# Nanobody substitutions against a Rhodobacterales thioesterase domain

The nanobody covers a stretch of β-sheet and an adjoining loop on its target, a thioesterase domain-containing protein from Rhodobacterales. The strands mix charged side chains with small hydrophobic patches, and the loop is acidic.

Target sequence: MSADKTGIAREFMDSIPQARALRLELLEVTDGAAVLRLPYDPEIVGDPETGVIHGGAVSTLMDSCCGTAVIAHPGNPGATATISLRIDYLRAAAPGQAVTARAECFHVTRSVAFVRATAHDDETGCPVAMATGTFTVEARQ

Starting nanobody sequence: QLQLVESGGGLVQAGGSMRLSCAASRNVDLDVAGWHRQAPGKQRELVAKIVIDYLKYADSVKGRFTISRDNTKNTVYLQMNSLKVEDTAVYYCAAASLDTFEGYWGQGTQVTVSS

The binder's three variable loops, CDR1, CDR2 and CDR3, lie mainly over the strands, while its framework meets the target loop around Asp122 to Gly125. All structures and binding effects described here, however plausible, are computed predictions and have not been measured. Each candidate is built on the best design so far, the incumbent, and compared with it.

## A94Y

Q: What happens when tyrosine replaces the binder's Ala94, at the base of CDR3?

A: Predicted binding is weaker, so the starting design stays. Ala94 rests against target Thr124, and the tyrosine variant cannot be placed reliably on the target. A site that accepts a methyl group may lack room for a ring.

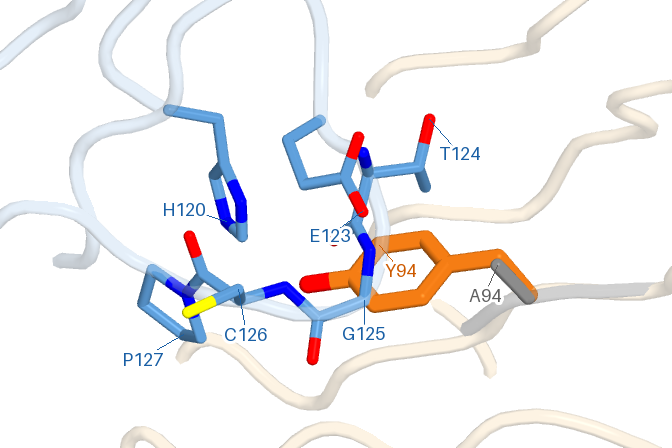
A94Y, overlaid on the earlier pose near target Thr124 and Gly125, with the old side chain gray, the new one orange and target residues blue. Only one of the repeated predictions is pictured each time, with dashes for its possible hydrogen bonds; the text goes by what most predictions agree on, which may be fewer bonds.

## Y104A

Q: How does the binder fare with Tyr104 of CDR3 shortened to alanine?

A: The substitution is expected to reduce affinity and is dropped. Tyr104 only grazes target Gly125, yet no dependable complex emerges without it. So slight a contact does not explain the result; the ring may instead support the shape of CDR3.

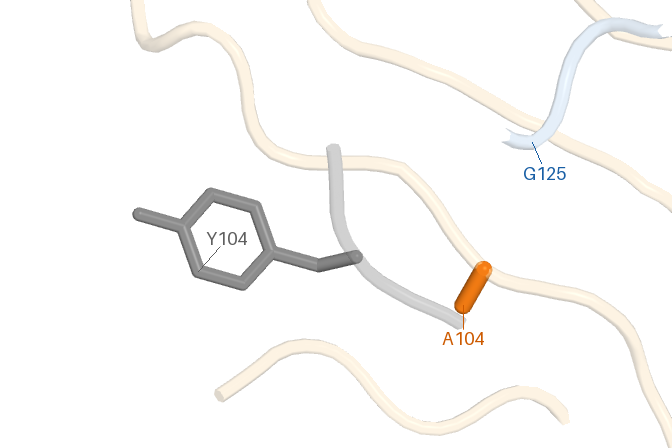
Y104A beside target Gly125.

## F101I

Q: What follows from putting isoleucine in place of Phe101 in CDR3?

A: This candidate is inferior by the score and is set aside. Phe101 lies against target Arg116, Thr118, Met130 and Thr132, whereas the variant's placement is uncertain. Isoleucine is also hydrophobic, but probably cannot cover the sheet as a flat ring does.

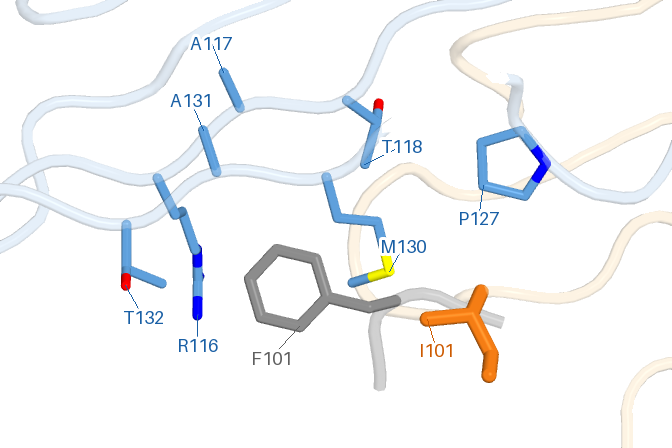
F101I among target Arg116, Thr118, Met130 and Thr132.

## D99Y

Q: What if Asp99 in CDR3 becomes tyrosine?

A: Predicted binding is stronger, and this candidate becomes the incumbent. The aspartate's salt bridge with target Arg116 gives way to tyrosine packing against the same residue. Aromatic rings pair well with arginine, and removing a negative charge near target Glu104 may also help.

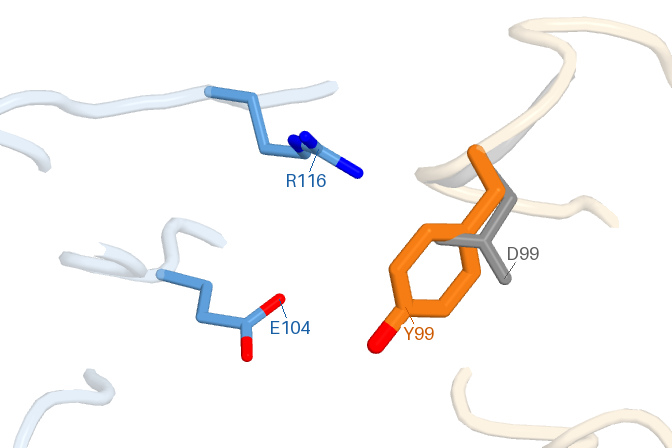
D99Y with target Glu104 and Arg116.

## L98A

Q: What is the effect of alanine at the neighboring CDR3 position, Leu98?

A: It is predicted to boost binding and is carried forward. Leucine touches target Arg102, Glu104, Arg116, Ala117 and Thr118, while alanine keeps only Arg116 and Ala117. Elsewhere, binder Ile52 reaches target Ala33, binder Tyr54 hydrogen-bonds to target Arg37, and binder Phe101 meets target Ala131, although binder Lys49 loses its hydrogen bond to the backbone of target Asp121. Less bulk on this charged patch may let the rest of the nanobody settle better.

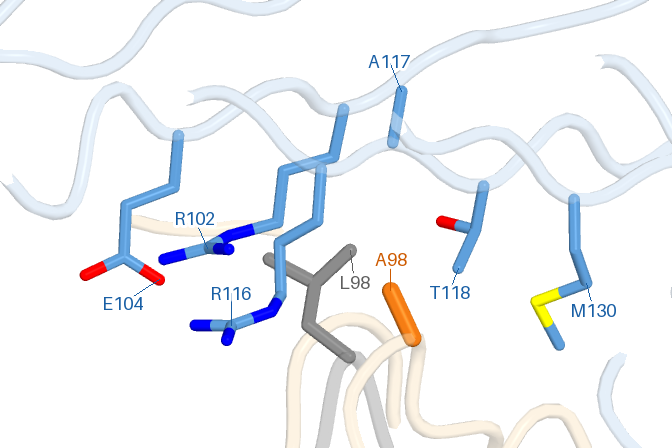
L98A near target Arg102, Glu104, Arg116 and Ala117.

## F101V

Q: How does valine compare with phenylalanine at CDR3 position 101?

A: The valine candidate is expected to be a far weaker binder and is not kept. In the incumbent, Phe101 contacts target Met130, Ala131 and Thr132. Valine touches Met130 and Leu90 of the target but gives up the other two. Hydrogen bonds appear from binder Lys49 and Gly103 to the backbones of target Asp121 and Gly125, respectively, apparently without making up for the ring. As with isoleucine, a branched aliphatic side chain seems the wrong shape.

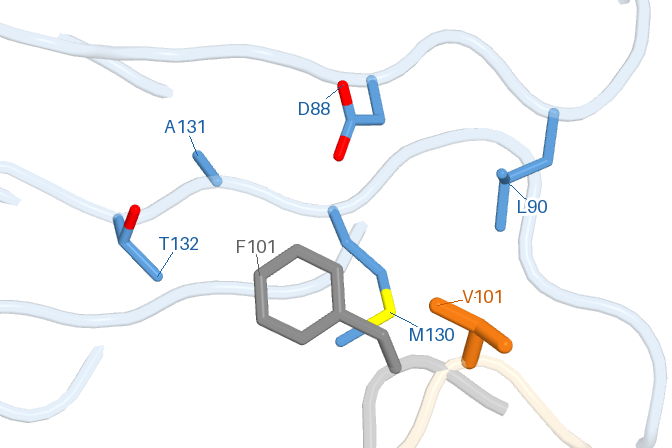
F101V with target Leu90, Met130, Ala131 and Thr132.

## K56R+Y104L

Q: What comes of pairing arginine for Lys56 in CDR2 with leucine for Tyr104 in CDR3?

A: Predicted binding is much weaker, and neither substitution is retained. Lys56 forms a salt bridge with target Asp122, and Tyr104 brushes target Gly125; the variant yields no trustworthy arrangement to compare. Arginine preserves the charge and Y104A was also unfavorable, which casts suspicion on the loss of tyrosine, but the two effects cannot be separated.

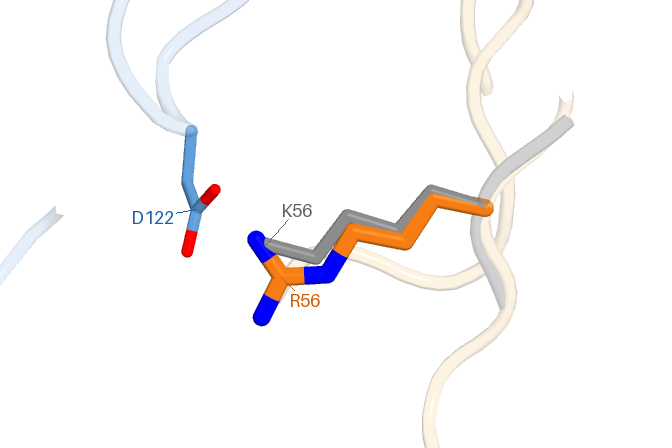
K56R, overlaid on the earlier pose, beside target Asp122.

## D53R

Q: What does reversing the charge of Asp53 in CDR2 with arginine do?

A: It is expected to enhance affinity, and Arg53 joins Ala98 and Tyr99 in the incumbent. Aspartate sits against target Glu28, putting two negative charges together, whereas arginine forms a salt bridge with it. Turning repulsion into attraction is the likely reason for the gain. The binder's framework His36 also adds hydrogen bonds to the backbones of target Asp122 and Thr124.

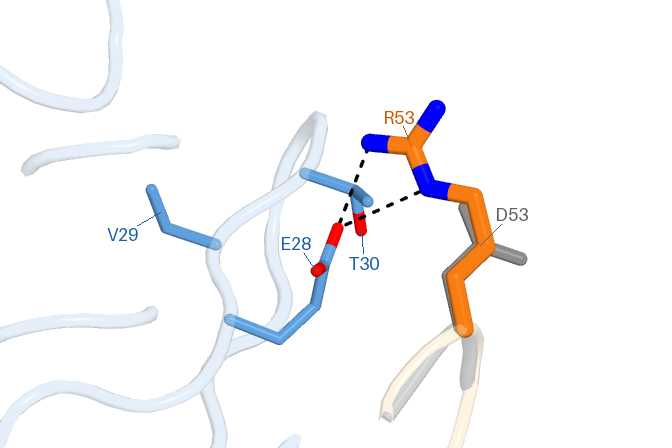
D53R alongside target Glu28, Val29 and Thr30.

## D31G

Q: How does the design respond to glycine in place of Asp31 in CDR1?

A: The change is predicted to diminish binding, so Asp31 stays. Aspartate lies against target Arg102 and Thr118 and forms a salt bridge with the arginine, which glycine scarcely reaches. Among other contacts gained and lost, binder Trp105 gives up a hydrogen bond to the backbone of target Gly125. The missing charge pair is the simplest explanation.

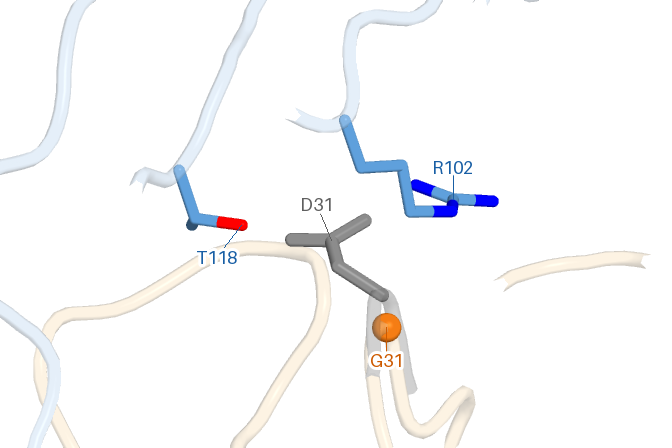
D31G facing target Arg102 and Thr118.

## Y99D+F101Y

Q: What happens in CDR3 when Tyr99 returns to aspartate and Phe101 becomes tyrosine?

A: This candidate is superior by the score, and both substitutions are carried forward. Asp99 still touches target Arg116 and restores the salt bridge, though it lies near the like charge of target Glu104. Where Phe101 contacts target Met130 and Thr132, Tyr101 rests on target Asp88 and Met130, hydrogen-bonding to Asp88 and the Met130 backbone.

Since tyrosine earlier outranked aspartate at position 99, the new hydroxyl at 101 is a plausible source of the gain, but no candidate tests it alone.

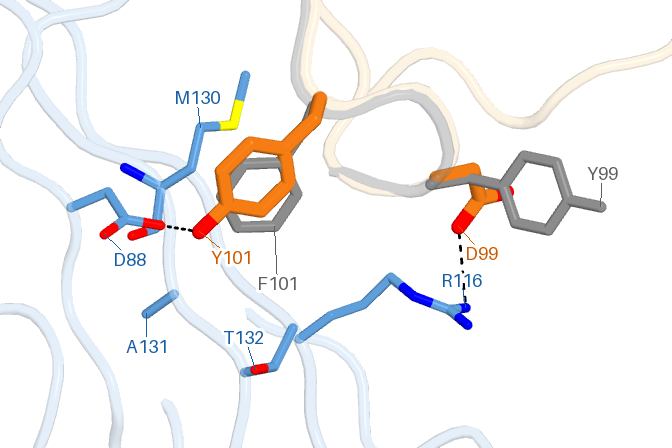
Y99D+F101Y with target Asp88, Arg116 and Met130.

## G103A

Q: What results from adding a methyl group to Gly103 in CDR3?

A: Alanine is expected to reduce affinity sharply, and the incumbent stands. Gly103 lightly touches target Gly125 and Pro127, and the variant has no reliable bound position. The methyl may crowd the target loop, or CDR3 may need a backbone conformation that glycine adopts more easily.

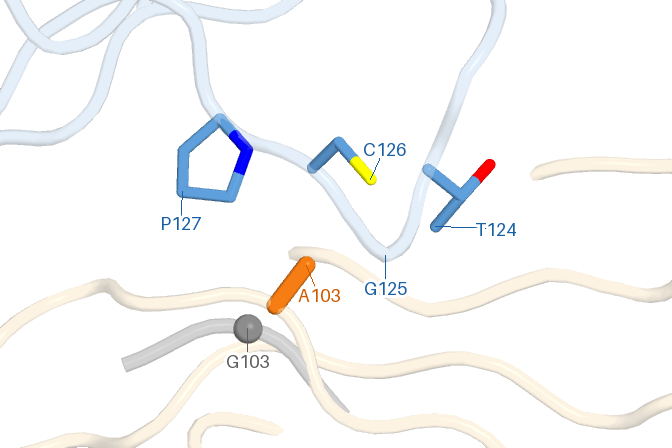
G103A, overlaid on the earlier pose, near target Gly125 and Pro127.

## D31G

Q: With Asp99 and Tyr101 now in place, how does glycine do at CDR1 position 31?

A: Predicted binding is far weaker, and Asp31 is again retained. The salt bridge to target Arg102 and the contact with target Thr118 shrink to a glancing touch on Arg102. Binder Lys49 also leaves target His120 for the backbone of Asp121, while binder Ala96 meets His120 and binder Ala98 loses target Arg116. A penalty in both backgrounds suggests that the aspartate is an anchor.

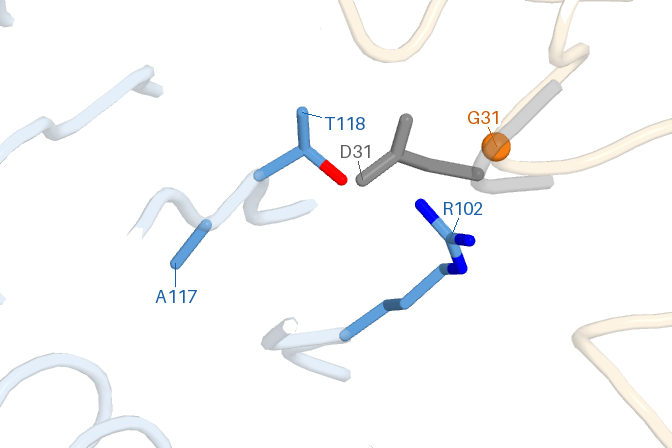
D31G with target Arg102, Ala117 and Thr118.

## G34H

Q: What if histidine takes the place of Gly34 in CDR1?

A: By the score this candidate is greatly inferior, and it is discarded. Gly34 just reaches target Thr124, and no convincing complex is modelled with histidine. The ring may collide with the target loop or disturb the nanobody's own packing.

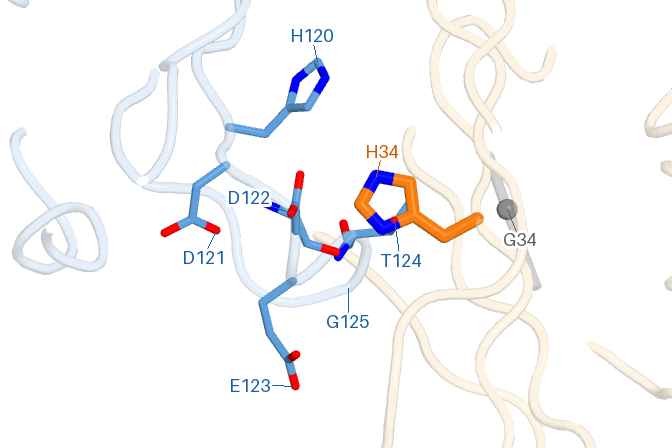
G34H, overlaid on the earlier pose, by target residues His120 to Gly125.

## D31A

Q: How does alanine fare in place of Asp31 in CDR1?

A: The candidate is expected to be a weaker binder, leaving the incumbent unchanged. Alanine keeps the contact with target Thr118 but loses Arg102. Binder Asp29 picks up salt bridges to target Arg102 and Arg116, while binder Tyr101 loses its hydrogen bond to the Met130 backbone and binder Ala98 parts from Arg116. A nearby acid seems an incomplete substitute for one at position 31.

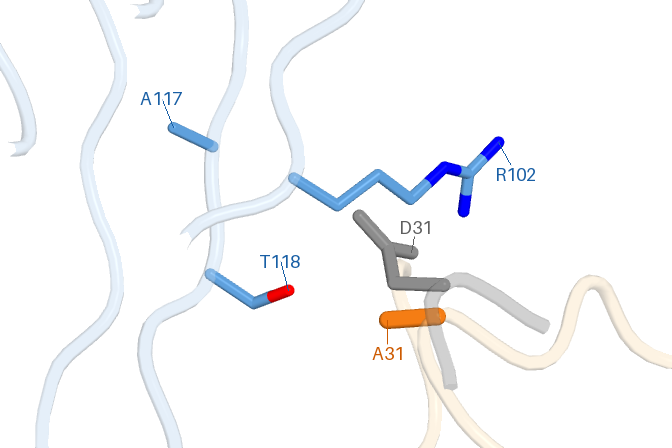
D31A near target Arg102, Ala117 and Thr118.

## R53N

Q: What does neutral asparagine do in place of Arg53 in CDR2?

A: Predicted binding is about the same, and the incumbent keeps arginine. Asparagine still lies against target Glu28, with a hydrogen bond replacing the salt bridge. This suggests that D53R helped largely by removing a repelling charge, and that a positive one is optional.

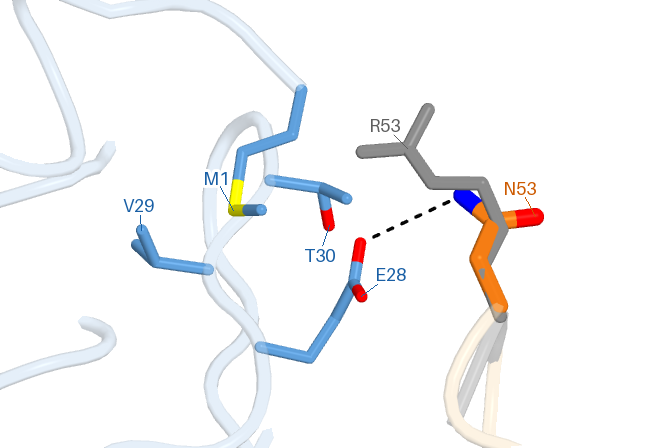
R53N alongside target Glu28, Val29 and Thr30.

## A98G

Q: What follows when Ala98 in CDR3 is trimmed to glycine?

A: The substitution is predicted to diminish binding greatly, so alanine stays. Its packing against target Arg116 fades to faint contact with Arg116 and Thr118. Binder Asp31 also loses target Thr118, and binder Lys49 loses target His120. Alanine may suit this position because leucine is too bulky, while glycine leaves a gap or loosens the loop.

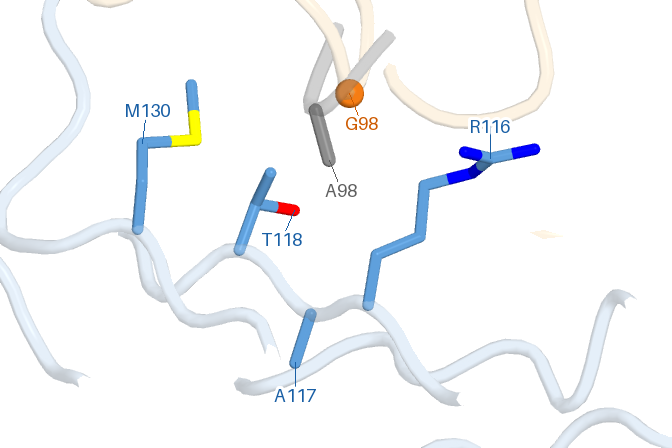
A98G with target Arg116, Ala117 and Thr118.

## D53R+L98A+F101Y

The best design overall carries these three substitutions, with position 99 back at its starting aspartate. Its predicted binding is far stronger than that of the starting nanobody, though confidence in the modelled interface is only moderate.

Final nanobody sequence: QLQLVESGGGLVQAGGSMRLSCAASRNVDLDVAGWHRQAPGKQRELVAKIVIRYLKYADSVKGRFTISRDNTKNTVYLQMNSLKVEDTAVYYCAAASADTYEGYWGQGTQVTVSS

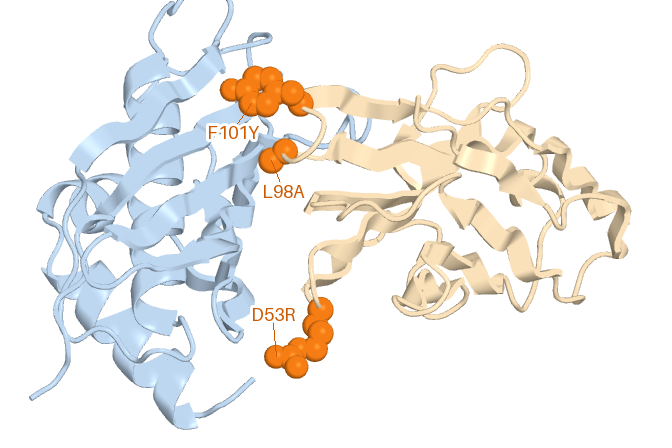
The whole final complex, with the target pale blue, the binder pale orange and the side chains that differ from the start as orange spheres.

On the target's sheet, the predictions favor binder side chains matched to the local charge: aspartate at 31 for target Arg102, and a hydrogen-bond donor such as arginine or asparagine at 53 for target Glu28. In CDR3 they favor alanine at 98 and an aromatic ring at 101 over target Met130, where tyrosine can also bond to target Asp88. Position 99 can meet target Arg116 with either aspartate or tyrosine, and tyrosine leads in the only direct comparison.

At the target's acidic loop, binder Arg44 and Lys56 pair with Glu123 and Asp122, while on the strands binder Val51 and Ile52 cover target Val35. None of these is tested alone.

The predictions argue against an acid at binder position 53, branched aliphatic residues at 101, leucine or glycine at 98, and the removal of Asp31 or Tyr104. They also favor keeping Gly34, Ala94 and Gly103 small where the nanobody passes close to the target loop.